Substitutions in a nanobody designed against a DUF5615 protein

The target was a DUF5615 domain-containing protein from Flavobacterium.

Target sequence: MKFLCDVHIPIKLSKHISNKGFECIHINTILEKWLTTDDAIAKFSDLNDFLLITKDFDFKNSFLINKSPKKLLKINLGNISNTQLIEIFDQYISEIETVNKNHNLFMIEIDSHFIRVTSYP

Starting nanobody, numbered sequentially rather than by an antibody scheme: QVQLVESGGGSVQAGGSLRLSCAASGNTSSIYAMGWFRQGPGKEREGVASIRRLTDKTYYTDSVKGRFTISQDNAKNTIYLQMNSLKPEDTAMYFCAGSETIPLDFFNEKWADYWGRGTQVTVSS

Computed backbone of the complex, before any changes:
């Protein structure tokens, strides 16, 4: 599976995901000006079959209303260290992969005590 | 809209075995974690064992490790608790629990959205 990290996601997480053997792109490594809006990022993610990783509530709203981005990982952890974020990601990577295998339209929300899966179907 | 029904409780001598079952019905596709809690006389309810339904990852409280095994049959929407080498301190009401989320800490009962009515397990010395 492939990951796209938006601007607010630490580059250290993006590198960690790549080191685990996944294709992972961070928006900050792309110099294309058309990737400056949430709509453009969501379209790019959908066209290339990325799981979009974000902290931005606007992507959650777009998923719920417009069903785009089709595959969304929403980080709801507030201010945590990069190390803590990576550890939590690693605790759920097997579930994230299983959801991606079973669904083409889903959102996973990571909270401090749990994850929540929303899928159609 | 999910119902959880436990079975398999009863009385047994110390050193014996019991197998608990919990069948889920209703909108079971929304349940991502299930587990067992227990409450002994005058005690708070505590987590015993849990399973992440997507990945079969399991967790056990320290006092039951090596003696209890949680498992699932997703075709039947059922989890099991195989309890071996039972001790008098295992005497409790055992509750099935289910959640629409996947908790980091499943021993905190706040993760559970659904509860069964419980089944009594009594271990005599």
């Amino acid at each position: 599976m492939k990951f796209l990290c938006d601007v607010h996601i630490p580059i250290k997480l993006s590198k960690h995901i790549s080191n685990k053997g996944f294709e992972c792109i961070h928006i900050n490594t792309i110099l294309e000006k058309w990737l400056t809006t949430d709509d453009a990022i969501a379209k790019f993610s959908d066209l290339n079959d990325f799981l979009l990783i974000t902290k931005d509530f606007d992507f959650k709203n777009s998923f719920l209303i417009n069903k785009s981005p089709k595959k969304l990982l929403k980080i709801n952890l507030g201010n945590i260290s990069n190390t803590q974020l990576i550890e939590i990601f690693d605790q759920y990577i097997s579930e994230i992969e299983t959801v991606n295998k079973n669904h083409n339209l889903f959102m996973i929300e990571i909270d401090s005590h749990f994850i929540r899966v929303t899928s159609y179907p | 809209q999910v119902q959880l029904v436990e079975s398999g409780g009863g009385s047994v001598q110390a050193g014996g075995s019991l197998r608990l079952s919990c069948a889920a019905s209703g909108n079971t596709s929304s349940i991502y974690a299930m587990g067992w809690f227990r409450q002994g006389p005058g005690k708070e309810r505590e987590g015993v064992a849990s399973i992440r339904r997507l990945t079969d990852k399991t967790y056990y409280t320290d006092s039951v490790k090596g003696r209890f095994t949680i498992s699932q049959d997703n075709a039947k929407n059922t989890i099991y608790l195989q309890m071996n080498s039972l001790k008098p301190e295992d005497t409790a009401m055992y509750f099935c629990a289910g959640s629409e989320t996947i908790p980091l800490d499943f021993f905190n009962e706040k993760w559970a959205d659904y509860w069964g009515r419980g089944t009594q397990v009594t271990v005599s010395s």

All structures and binding effects described here were computed, and none was measured.

1. The first candidate carried isoleucine in place of Thr101, in the binder's CDR3 loop. The takeaway was that predicted binding improved over the starting design. Both side chains rested against target Phe114 and Arg116, but the more hydrophobic isoleucine probably better suited the aromatic ring and the arginine's aliphatic stem. This candidate became the best design so far.

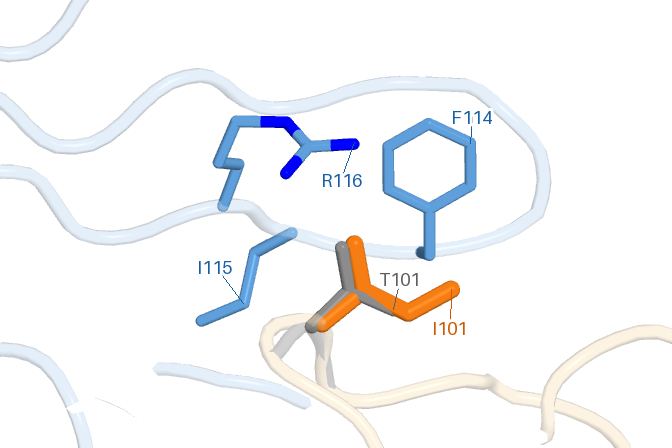
Isoleucine (orange, new) in place of binder Thr101 (gray, old), with target Phe114, Ile115 and Arg116 in blue. These views use one predicted model apiece and draw its polar contacts as dashes; the discussion ignores those that don't recur across predictions.

2. Tyrosine in place of both Leu54 in CDR2 and Ile101 in CDR3 was predicted to render the binder far less potent than the best design so far. Leu54 had lain against target Glu95 and Thr98, and Ile101 against Phe114 and Arg116, but this candidate could not be placed reliably on the target. Either ring may have been too bulky, and neither was kept.

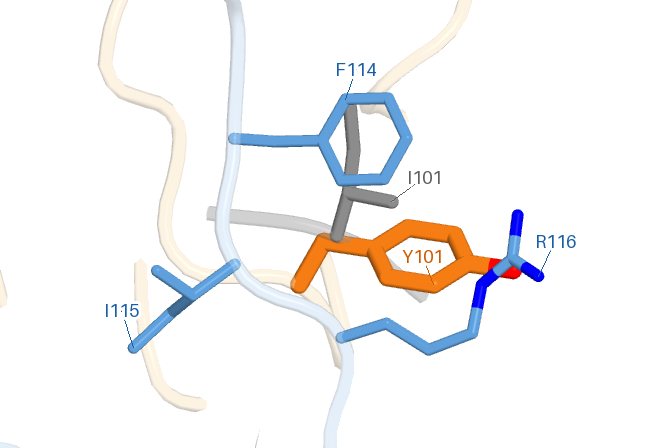
Tyrosine in place of binder Ile101, with target Phe114, Ile115 and Arg116.

3. With aspartate in place of Glu100 and methionine in place of Ile101, both in CDR3, modelled binding was far worse than that of the best design so far. Methionine still met target Phe114 and Arg116, while the shorter aspartate lost a marginal contact with Arg116. These small differences did not explain the size of the decline, and both substitutions were dropped.

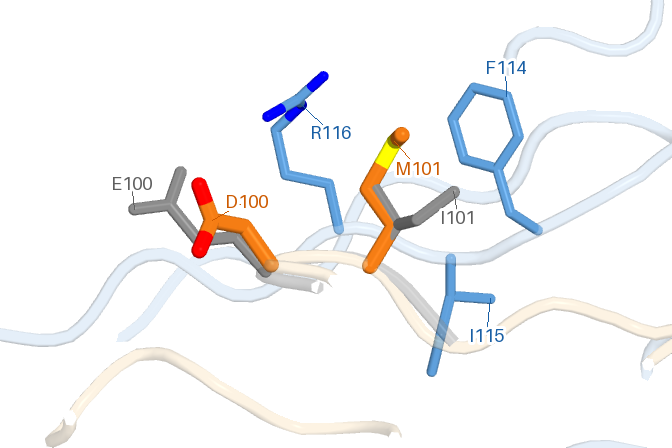
Aspartate and methionine in place of binder Glu100 and Ile101, with target Phe114, Ile115 and Arg116.

4. For proline in place of Arg52 in CDR2, the prediction was that binding deteriorated sharply. The arginine had formed a salt bridge with target Glu95, hydrogen-bonded to the Gln91 backbone and lain against Tyr92 and Glu95. Proline offers neither a charge nor a hydrogen-bond donor, which may explain why no dependable binding arrangement emerged. Arg52 was retained.

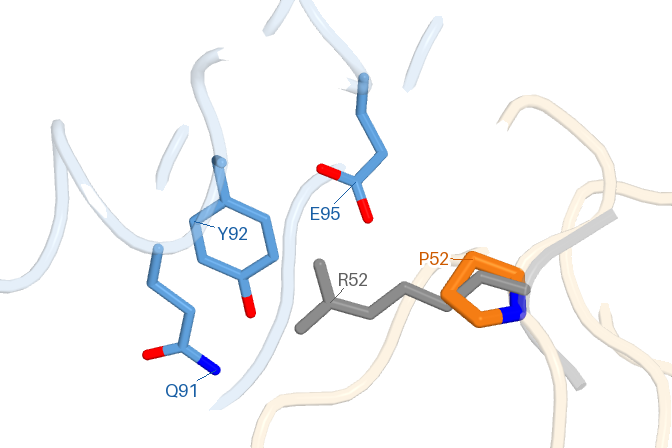
Proline in place of binder Arg52, with target Gln91, Tyr92 and Glu95.

5. Tyrosine in place of Thr55 in CDR2 was expected to make the binder much less potent than the best design so far. The threonine had fitted against Ser94 and Glu95 on the target helix, with a hydrogen bond to Glu95. With tyrosine, the binder's placement became uncertain, perhaps because the site had no room for a ring. Thr55 stayed.

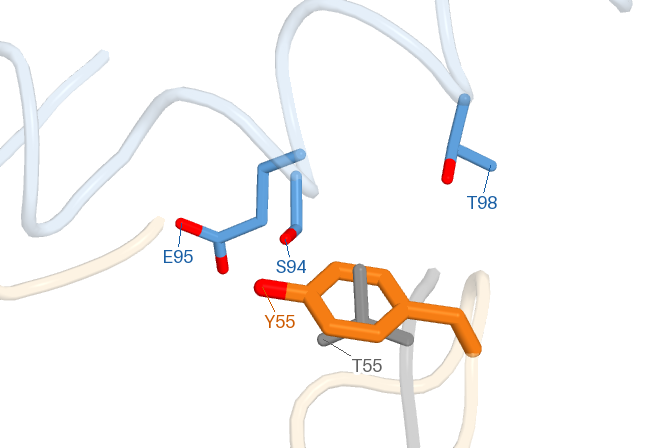
Tyrosine in place of binder Thr55, with target Ser94, Glu95 and Thr98.

6. With alanine in place of Tyr32 in CDR1, computed binding fell far below that of the best design so far. The ring's contact with target Val117 disappeared, and binder Leu54 and Ile102 lost contact with target Glu95, suggesting that the tyrosine helped seat the other loops. A new salt bridge between binder Glu100 and target Arg116 did not compensate, and Tyr32 was kept.

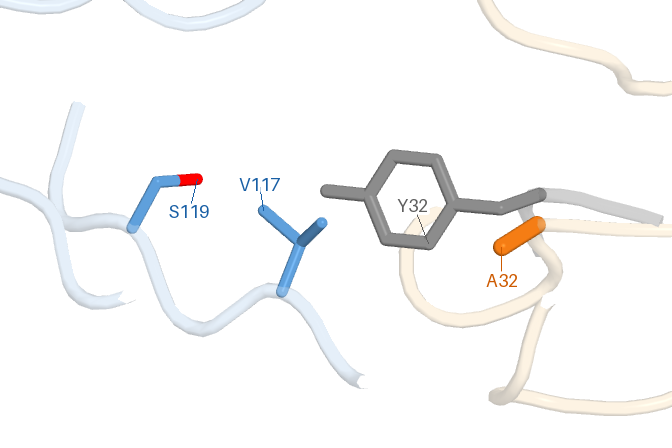
Alanine in place of binder Tyr32, with target Val117 and Ser119.

7. For valine in place of Ile102 together with tyrosine in place of Trp111, both in CDR3, the takeaway was improved predicted binding. Valine kept the backbone hydrogen bonds and packing with target Tyr92 and Ile115 but no longer reached Glu95. Binder Tyr111 settled against target Phe114, whereas the tryptophan had made no consistent contact. That aromatic pairing may have helped, although this comparison alone could not separate the substitutions. Both entered the best design so far.

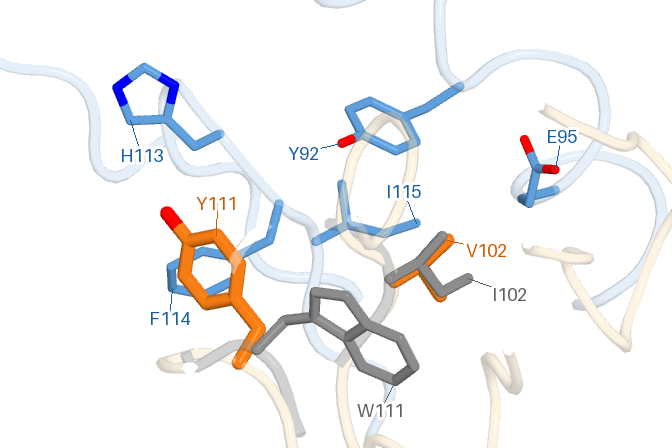
Valine and tyrosine in place of binder Ile102 and Trp111, with target Tyr92, Glu95, His113, Phe114 and Ile115.

8. Arginine in place of Leu104 in CDR3 was predicted to leave the binder about as potent as the best design so far. Both residues leaned on target Gln91 and used their backbone to hydrogen-bond with Tyr92 and the His113 backbone. Arginine's flexible stem could apparently stand in for leucine without disturbing those bonds. Leu104 remained.

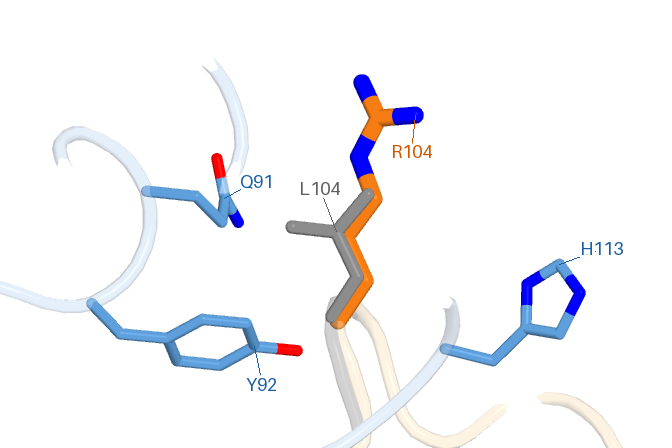
Arginine in place of binder Leu104, with target Gln91, Tyr92 and His113.

9. With serine in place of Val102 in CDR3, modelled binding was much worse than that of the best design so far. Serine kept the backbone bonds and added a hydrogen bond to target Glu95, but lost the packing against Tyr92. Glu95 in turn lost its packing with binder Arg52 and its hydrogen bond with binder Thr55. The site seemed to need a nonpolar side chain, and serine was discarded.

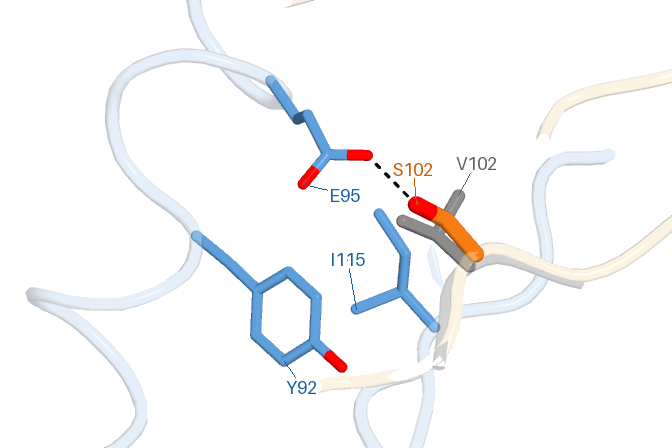
Serine in place of binder Val102, with target Tyr92, Glu95 and Ile115.

10. For phenylalanine in place of Leu104 in CDR3, the computed result was that binding deteriorated. The ring added contacts with target Ile88, Tyr92 and His113 to the existing one with Gln91. However, binder Val102 lost both its backbone hydrogen bond and its packing with Tyr92, so the rigid ring may have gained surface by shifting the loop. Leucine was retained.

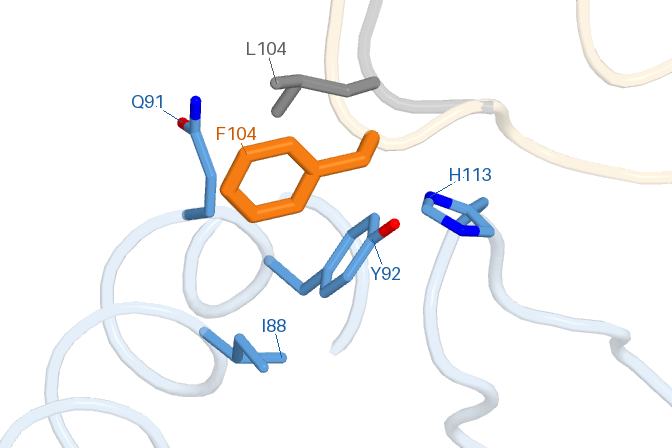
Phenylalanine in place of binder Leu104, with target Ile88, Gln91, Tyr92 and His113.

11. Leucine in place of Val102 and valine in place of Tyr111, both in CDR3, were expected to render the binder far less potent than the best design so far. Leucine reached target Glu95, but valine lost the contact with Phe114, and the backbone bond between binder Leu104 and target His113 disappeared. Either leucine's different branching or the missing ring could have been responsible, and neither substitution was adopted.

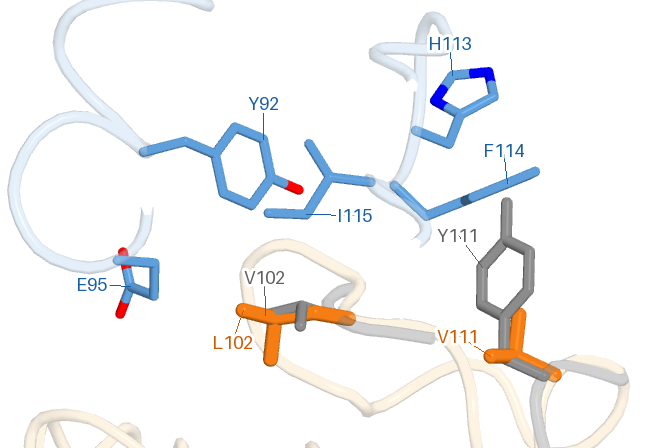
Leucine and valine in place of binder Val102 and Tyr111, with target Tyr92, Glu95, His113, Phe114 and Ile115.

12. With alanine in place of Pro103 and tyrosine in place of Leu104, both in CDR3, predicted binding was far weaker than that of the best design so far. Alanine, like proline, only grazed target Tyr92, His113 and Phe114. Binder positions 102 and 104 both lost their backbone hydrogen bonds to Tyr92, although binder Tyr111 gained contact with His113. Removing the proline, adding the ring or both may have reshaped the loop, and the pair was dropped.

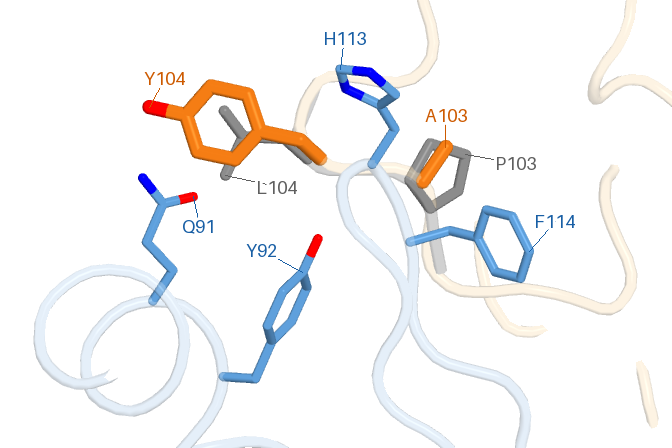
Alanine and tyrosine in place of binder Pro103 and Leu104, with target Gln91, Tyr92, His113 and Phe114.

13. For tyrosine in place of Val102 in CDR3, the takeaway was a large loss of predicted binding. The backbone bonds and the contact with target Ile115 survived, but the side chain left Tyr92 for Glu95 and Val117, and binder Leu54 lost contact with Glu95. The ring was probably too large to sit between Tyr92 and Ile115, and it was not carried forward.

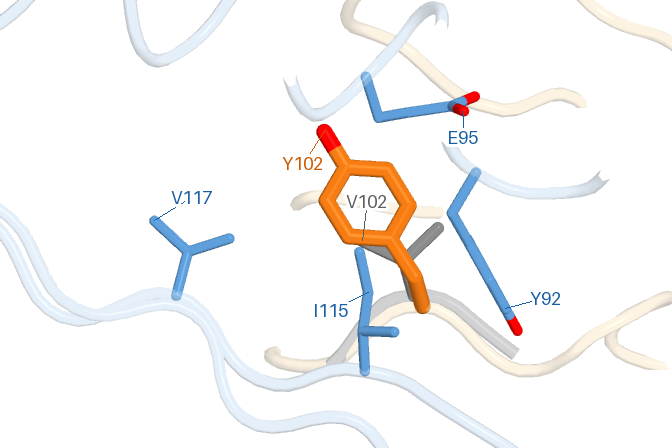
Tyrosine in place of binder Val102, with target Tyr92, Glu95, Ile115 and Val117.

14. Alanine in place of Leu54 in CDR2 was computed to make the binder much less potent than the best design so far. Alanine touched target Ser94 and Glu95 but not Thr98. Binder Arg52 lost its packing against Glu95, and Thr55 lost its Ser94 contact and Glu95 hydrogen bond, while binder Tyr32 and Val102 newly met target Val99 and Glu95, respectively. This rearrangement suggested that leucine held CDR2 in register along the helix, and it was kept.

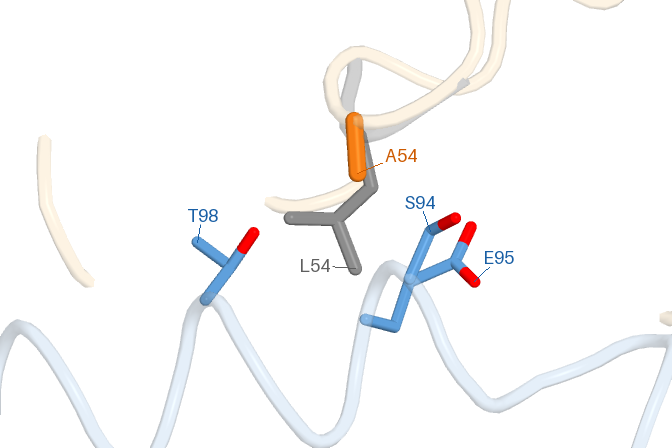
Alanine in place of binder Leu54, with the earlier binder superimposed on the new pose beside target Ser94, Glu95 and Thr98.

15. With tyrosine in place of Pro103 in CDR3, modelled binding was far poorer than that of the best design so far. Tyrosine pressed against target Phe114, which proline had only brushed. Binder Val102 gained contact with target Glu95 but lost its backbone hydrogen bond to Tyr92. Proline, which was retained, probably contributed by constraining the loop's shape.

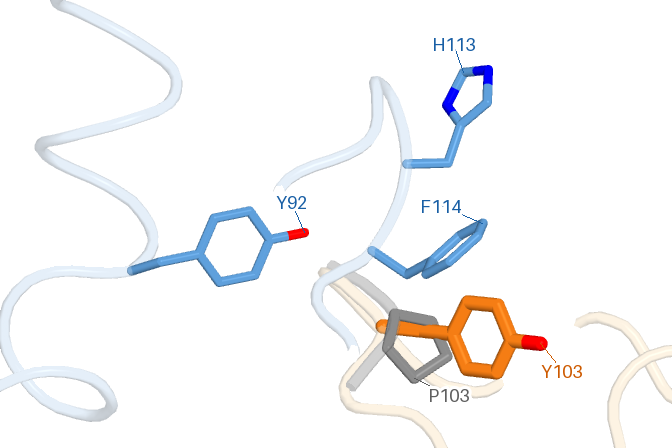
Tyrosine in place of binder Pro103, with target Tyr92, His113 and Phe114.

16. For tyrosine in place of Glu100 in CDR3, the prediction was that binding deteriorated greatly. Glutamate had made only glancing contact with target Arg116, and tyrosine merely skimmed Arg116 and Val117. The contacts did not explain the result, although lost charge attraction to Arg116 may have contributed. Glu100 stayed.

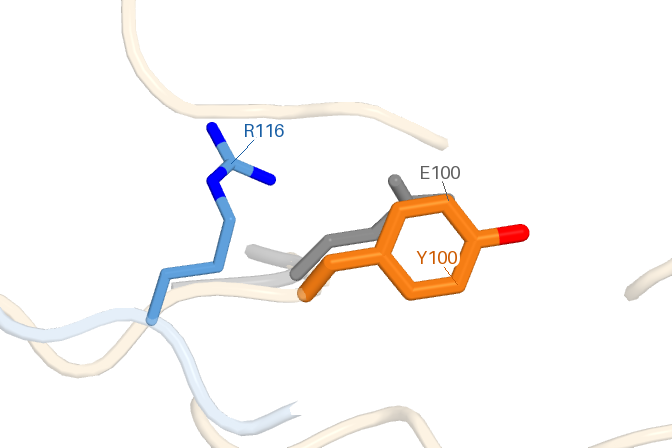
Tyrosine in place of binder Glu100, with target Arg116.

17. Isoleucine in place of Val102 in CDR3 was predicted to render the binder more potent than the best design so far. It preserved the backbone bonds and packing with target Tyr92 and Ile115 and regained contact with Glu95, probably filling the site more completely. It was kept. Because this restored the original residue, the gain in candidate 7 could now be attributed to binder Tyr111.

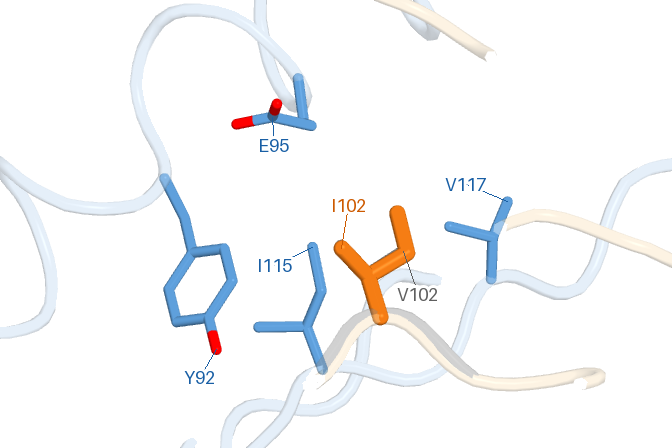
Isoleucine in place of binder Val102, with target Tyr92, Glu95, Ile115 and Val117.

Candidate 17 was the best design overall, differing from the start by isoleucine in place of Thr101 and tyrosine in place of Trp111. Its predicted binding was far better than that of the starting design, and its interface was modelled with confidence.

Final sequence: QVQLVESGGGSVQAGGSLRLSCAASGNTSSIYAMGWFRQGPGKEREGVASIRRLTDKTYYTDSVKGRFTISQDNAKNTIYLQMNSLKPEDTAMYFCAGSEIIPLDFFNEKYADYWGRGTQVTVSS

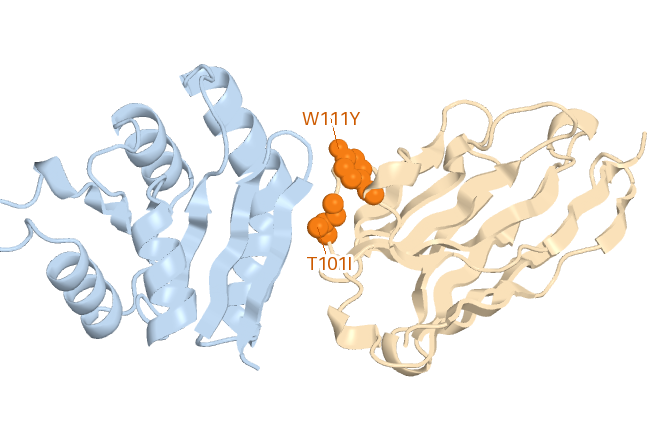
The final complex, with the target in pale blue, the binder in pale orange and the substituted side chains, Ile101 and Tyr111, as orange spheres.

Against this target, the predictions favored a CDR3 whose backbone at positions 102 and 104 hydrogen-bonded to target Tyr92, His113 and Ile115. Binder position 102 preferred a nonpolar, beta-branched side chain, with isoleucine ahead of valine, while position 104 accepted leucine or arginine. Binder Ile101 and Tyr111 supplied hydrophobic and aromatic cover for target Phe114, and binder Tyr32 covered target Val117. Along the target helix, the predictions favored binder Arg52 for its salt bridge with Glu95, the small polar Thr55 for its hydrogen bond, and the aliphatic Leu54 for its reach to Thr98.

The predictions disfavored aromatic rings at binder positions 55, 100, 102, 103 and 104, alanine at 32 or 54, proline at 52 and serine at 102. Binder Glu100 and Pro103 were best left alone despite their slight contacts, and added packing did not pay when it came with the loss of a backbone hydrogen bond to the target.